# Substitutions in a nanobody modelled against a RelE/ParE family toxin

The target was a type II toxin-antitoxin system RelE/ParE family toxin from Cytophagales, possibly a single domain of it.

Target sequence: MYQVKLSNRASKTLEKLADGIYERLVDAIHALADNPRPSDCKKLKGQQGYRIRVGEYRVIYDIEDDQLLVFVIDVGHRREIYR

Starting nanobody, numbered sequentially: QVQLVESGGGSVQAGGSLRLSCAASGNTSGNYIMGWFRQAPGKEREGVAALNTGDGSTYYADSVKGRFTVSLDNAKNTVYLQMNSLKPEDTALYYCAAMPARTTRSYPLEAFYNYWGQGTQVTVSA

A model of the two together, with the target as the first chain:
Amino acid sequence: MYQVKLSNRASKTLEKLADGIYERLVDAIHALADNPRPSDCKKLKGQQGYRIRVGEYRVIYDIEDDQLLVFVIDVGHRREIYR
Amino acid sequence: QVQLVESGGGSVQAGGSLRLSCAASGNTSGNYIMGWFRQAPGKEREGVAALNTGDGSTYYADSVKGRFTVSLDNAKNTVYLQMNSLKPEDTALYYCAAMPARTTRSYPLEAFYNYWGQGTQVTVSA
Repeated sequence: MYQVKLSNRASKTLEKLADGIYERLVDAIHALADNPRPSDCKKLKGQQGYRIRVGEYRVIYDIEDDQLLVFVIDVGHRREIYR
Repeated sequence: QVQLVESGGGSVQAGGSLRLSCAASGNTSGNYIMGWFRQAPGKEREGVAALNTGDGSTYYADSVKGRFTVSLDNAKNTVYLQMNSLKPEDTALYYCAAMPARTTRSYPLEAFYNYWGQGTQVTVSA
């Protein structure tokens, strides 16, 4: 089981979200602890990390297999997050 | 802002009991999830138990099921962890933590808890 950590940016974004999308995002991030590479994950092109989709939102994260760590880099709306 | 203060830690022999308290103060309007976490020497911090103050739902780690019970005193804004049948492997620094009750799941994934106490030591000797 992987440990999960959030960047400050990701944590602040989650705090601002409405309860429905917040719960879906928390559930998806929690599931990464058991499987950091779910079938719908995508390795990012031209940069480090992976992405999963939760409705209109994206979770950008990295995997440290040697340390059993998932680090959530960013959470945001699909139109705002690929920068 | 919510402030959390743990108490009730101490030393006990195996088979004994302790009751930990987590008193919440500050802006406690609304419902929240109170989680108990522990960190043994040389180990990662792990979730032990949690209680949703809104619907009363609870969570227990498999390692403590049947031995630990969470409960709430709404009048005091205090959550208790009753620890029975204590074992040496329960020795750890115990933290209470809180997050807004924005999920139907009471899962103690520490990354989602916004407020943390400073911890109270529990030592269980053989």

All structures and effects were computed, by comparing predicted interfaces, and none was measured.

## The CDR3 loop

Modelling suggested that changing the nanobody's phenylalanine 112 to tryptophan hindered recognition of the target. Phe112 had rested against target Leu6, Val26 and Ile29, whereas the mutant could not be placed reliably. The larger ring may have been too bulky for this hydrophobic patch.

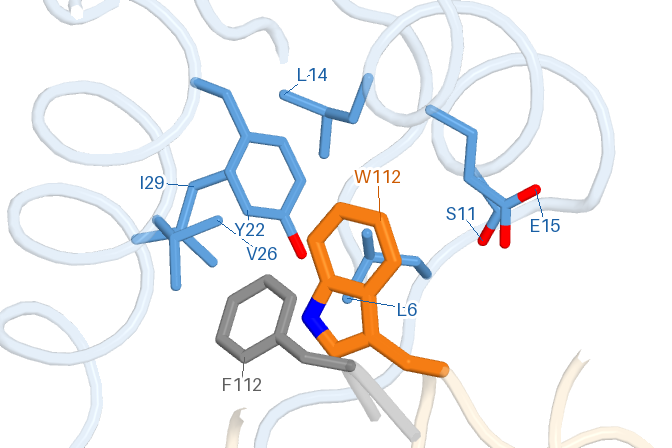
Phenylalanine 112 to tryptophan near target Leu6, Val26 and Ile29, with the old side chain gray, the new one orange and target residues blue. The close-ups each come from a single predicted structure, whose polar contacts are dashed; the text follows the consensus of the predictions, so the two can differ.

The affinity of the leucine 109 to methionine mutant was estimated to be close to that of the parent sequence. Both flexible, nonpolar side chains lay against target Val4 and His30. The substitution was not retained.

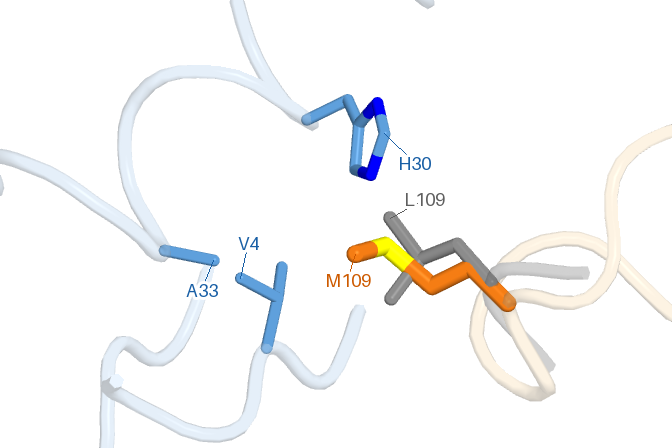
Leucine 109 to methionine, with target Val4, His30 and Ala33.

Against the parent sequence, the arginine 105 to asparagine mutant roughly tied on predicted affinity. A salt bridge to target Asp27 gave way to a glancing contact with target Glu23, suggesting that the bridge contributed little. Arg105 was kept.

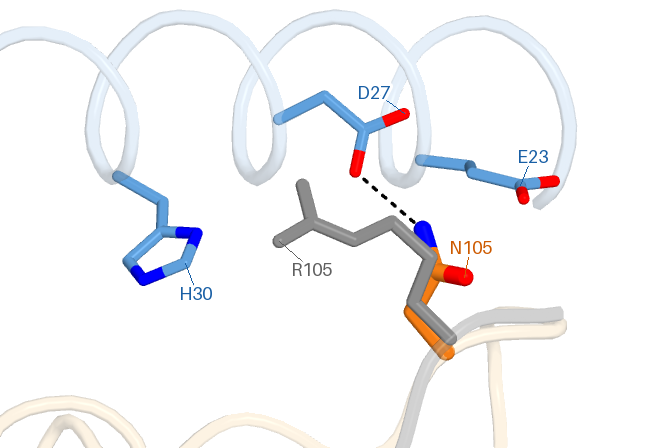
Arginine 105 to asparagine, with target Glu23, Asp27 and His30.

With serine 106 changed to alanine, the computed affinity moved upward. Neither residue touched the target consistently, so the contacts did not explain the gain. This mutant became the parent sequence.

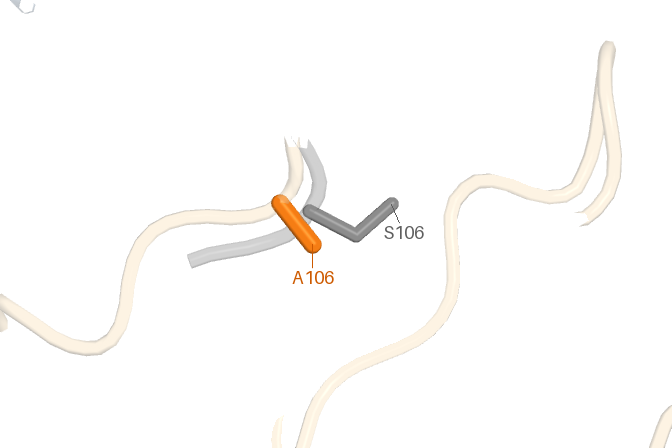
Serine 106 to alanine, with no target residue close enough to be drawn.

## CDR3 along the target helix

The model suggested that proline 108 to isoleucine, together with phenylalanine 112 to isoleucine, greatly enhanced recognition. Ile108 preserved proline's packing against target His30 and added a backbone hydrogen bond to it, plausibly because isoleucine has the amide hydrogen that proline lacks. Ile112 gave up the ring's packing and only grazed target Tyr22 and Val26.

Elsewhere, framework Arg45 gained a backbone hydrogen bond to target Lys5, and CDR2 Tyr59 settled against target Met1 and His30, while Thr104 stopped packing against target Glu23. The nanobody seemed to have shifted its seat, although neither substitution could be credited alone. Both were carried forward.

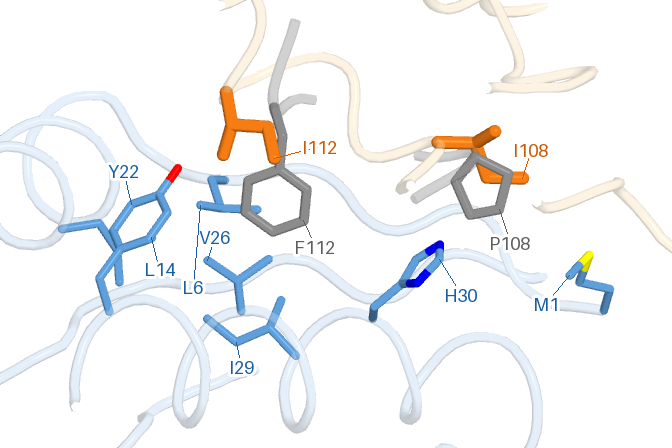
Proline 108 and phenylalanine 112 to isoleucine, with target residues including Tyr22, Val26 and His30.

The affinity of the tyrosine 107 to asparagine mutant was estimated to exceed that of the parent sequence. Tyr107 had spanned target Val26, Asp27 and His30 and hydrogen-bonded to Asp27. Asn107 touched only His30, but the nanobody's Thr103 now reached target Val26, so the shorter side chain may have let the loop sit closer. Asn107 was adopted.

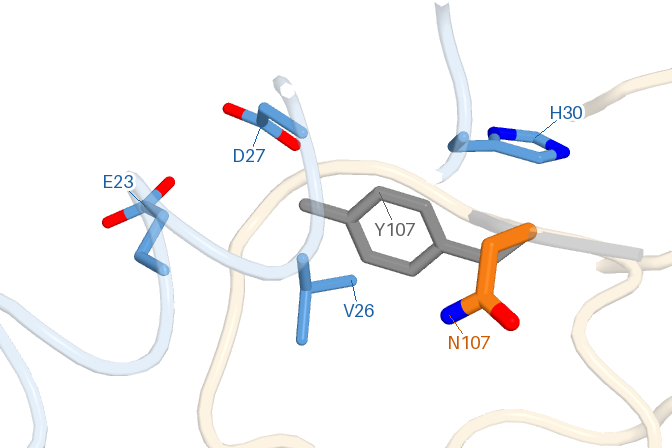
Tyrosine 107 to asparagine, with target Glu23, Val26, Asp27 and His30.

Against this new parent sequence, the leucine 109 to tyrosine mutant lost heavily on predicted affinity. Leu109 had nestled among target Val4, Ile29 and His30, and no dependable binding arrangement emerged with tyrosine. A rigid ring with a polar tip probably fitted poorly there.

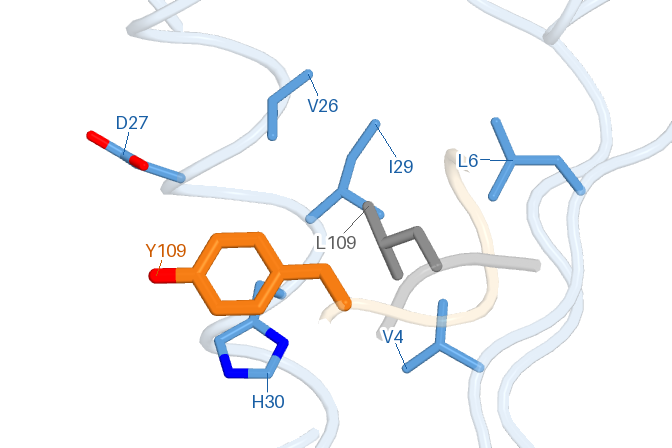
Leucine 109 to tyrosine, with target residues including Val4, Ile29 and His30.

With threonine 104 changed to lysine, the modelled affinity rose. The backbone hydrogen bond to target Glu23 survived, the side-chain one disappeared, and framework Glu44 gained a salt bridge to target Lys5. A positive charge might suit this acidic part of the helix, though Lys104 formed no salt bridge itself. The mutant became the parent sequence.

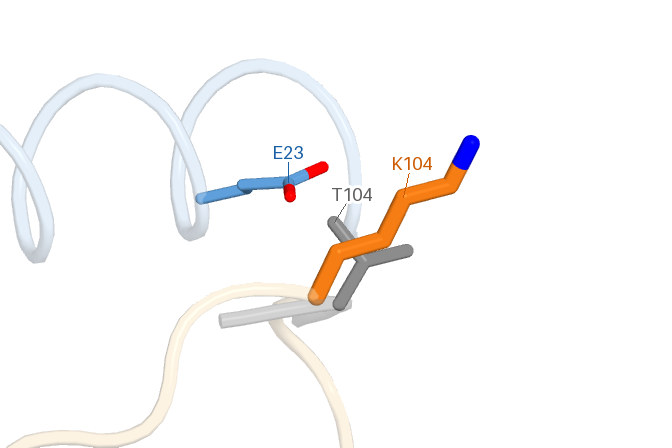
Threonine 104 to lysine, with target Glu23.

## CDR2 and CDR3 around target His30

The model suggested that tyrosine 59 to lysine severely hindered recognition. The CDR2 ring had lain against target Met1 and His30, whereas lysine found no lasting partner. Further contacts vanished, between the nanobody's Arg45, Asp62 and Thr103 and target Lys5, Met1 and Val26 respectively. Arg105 regained its salt bridge to target Asp27, evidently without compensating.

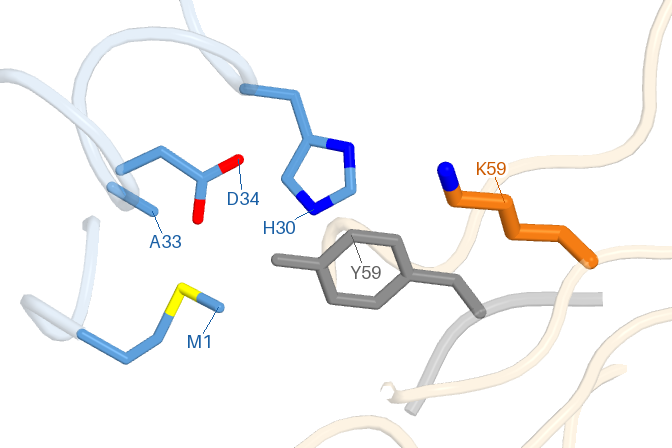
Tyrosine 59 to lysine, with target Met1, His30, Ala33 and Asp34.

For the mutant combining threonine 103 to serine with asparagine 107 to tyrosine, affinity was estimated to be far below that of the parent sequence. Ser103, lacking threonine's methyl group, kept target Glu23 but lost Tyr22 and Val26. Tyr107 recovered its earlier contacts and Arg105 bridged to target Asp27, while Ile112 left target Val26. This mutant alone could not separate the two effects.

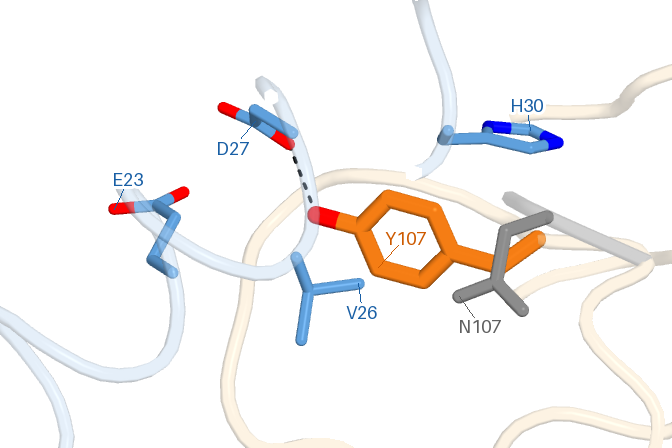
Asparagine 107 to tyrosine in the double mutant, with target Glu23, Val26, Asp27 and His30.

Against the parent sequence, the tyrosine 59 to leucine mutant lost by a wide margin on predicted affinity. Leucine still met target His30 but no longer reached Met1. Together with the lysine result, this implied that the site favored the length and flat face of an aromatic ring.

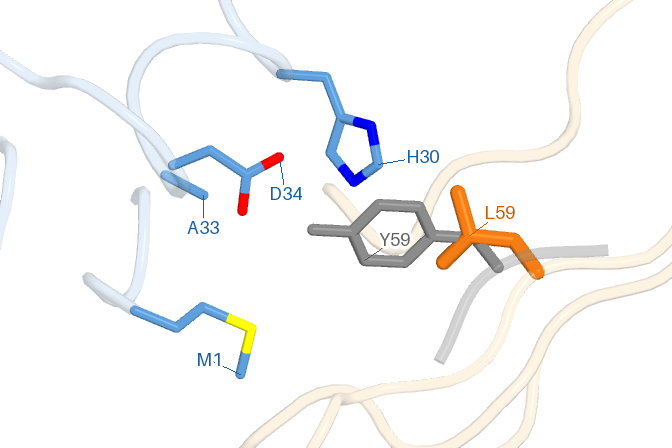
Tyrosine 59 to leucine, with target Met1, His30, Ala33 and Asp34.

With asparagine 107 changed to glutamine, the computed affinity fell sharply. Glutamine retained target His30 and additionally touched Val26. The contacts offered no clear cause, but a cost for one extra methylene group was consistent with a preference for a short residue.

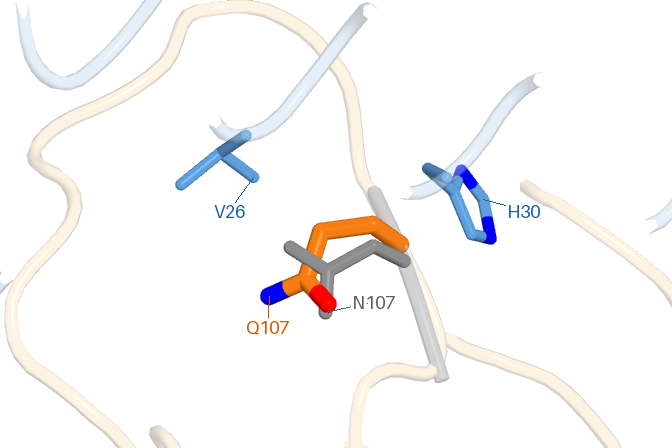
Asparagine 107 to glutamine, with target Val26 and His30.

The model suggested that isoleucine 108 to histidine strongly impaired recognition. Histidine still packed against target His30, but a side-chain hydrogen bond replaced the backbone one. The nanobody's Glu44 and Arg45 both released target Lys5, and Tyr59 left His30, although Arg105 again paired with target Asp27. The polar ring may have displaced the nanobody from its seat.

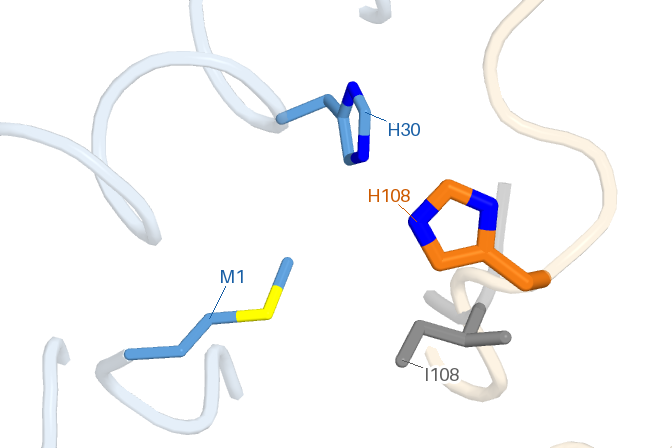
Isoleucine 108 to histidine, with target Met1 and His30.

The affinity of the single asparagine 107 to tyrosine mutant was estimated to be much lower than that of the parent sequence. Tyrosine again covered target Val26, Asp27 and His30, and Arg105 engaged Asp27, but both Thr103 and Ile112 lost target Val26. The ring apparently crowded out its neighbors. This substitution alone thus sufficed for a large loss, leaving the effect of Ser103 unresolved.

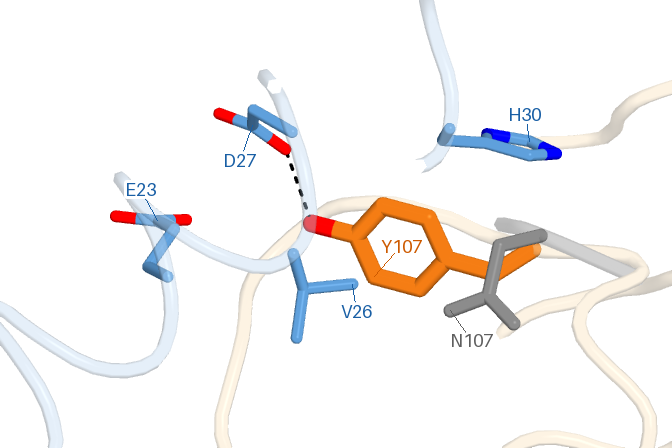
Asparagine 107 to tyrosine alone, with target Glu23, Val26, Asp27 and His30.

## Between the target's strand and helix

Against the parent sequence, the leucine 109 to asparagine mutant lost badly on predicted affinity. Leu109 by now contacted target Val4, Leu6, Ile29 and His30, while the mutant had no reliable placement. Asparagine resembles leucine in shape, so its polarity was the likely liability in this largely nonpolar site.

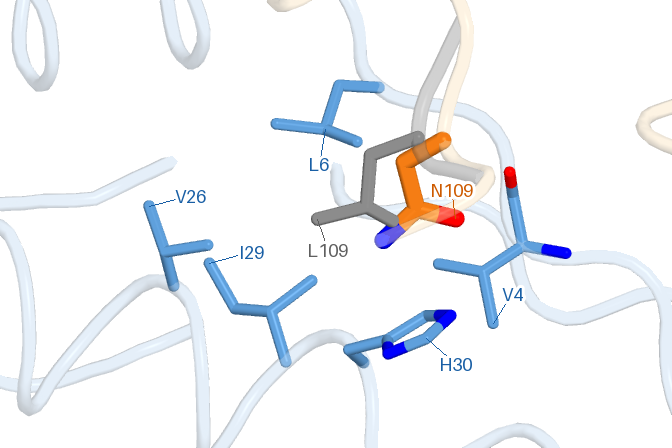
Leucine 109 to asparagine, laid onto the earlier design's pose, with target Val4, Leu6, Val26, Ile29 and His30.

With threonine 103 changed to glutamate and leucine 109 to isoleucine, the modelled affinity dropped steeply. Thr103 had packed against target Tyr22, Glu23 and Val26, and Leu109 had joined strand and helix, but the mutant's complex was too uncertain to assign contacts. Glutamate may have been repelled by Glu23, or isoleucine's earlier branch may have fitted poorly; neither was tested alone.

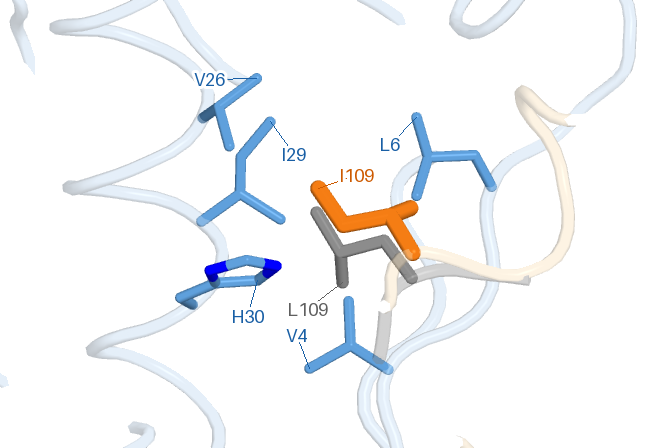
Leucine 109 to isoleucine in the double mutant, with target Val4, Leu6, Val26, Ile29 and His30.

## The interface as a whole

The best design was the mutant that introduced Lys104, which also carried Ala106, Asn107, Ile108 and Ile112. Its interface was modelled with confidence, and its predicted affinity far exceeded that of the starting nanobody.

Final sequence: QVQLVESGGGSVQAGGSLRLSCAASGNTSGNYIMGWFRQAPGKEREGVAALNTGDGSTYYADSVKGRFTVSLDNAKNTVYLQMNSLKPEDTALYYCAAMPARTKRANILEAIYNYWGQGTQVTVSA

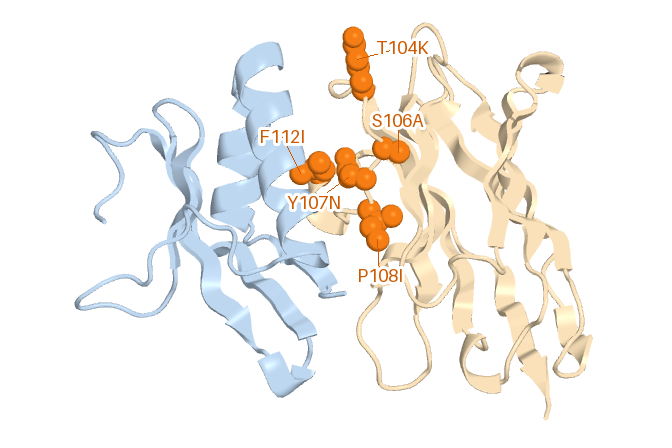
The final complex, with the target pale blue, the nanobody pale orange and side chains differing from the start as orange spheres.

The predictions favored a flexible, nonpolar residue at nanobody position 109, facing target Val4, Leu6, Ile29 and His30. Leucine served, and methionine was tolerated in the starting design. Around target His30, they favored tyrosine at 59, a short asparagine at 107 and isoleucine at 108, with Thr103 and Ile112 meeting target Val26. Lysine was preferred to threonine at 104, and alanine to serine at 106.

Polar contacts flanked this core. The nanobody's Glu44, Arg45 and Glu110 held the target strand around Lys5. Arg102, never varied, paired with target Asp19, packed against Tyr22 and hydrogen-bonded to the backbone of Glu15 and Leu17.

The predictions disfavored tryptophan at 112, tyrosine or asparagine at 109, histidine at 108, longer residues at 107, and lysine or leucine at 59. They also gave little reason to pursue the salt bridge from Arg105 to target Asp27, which reappeared in several much poorer mutants.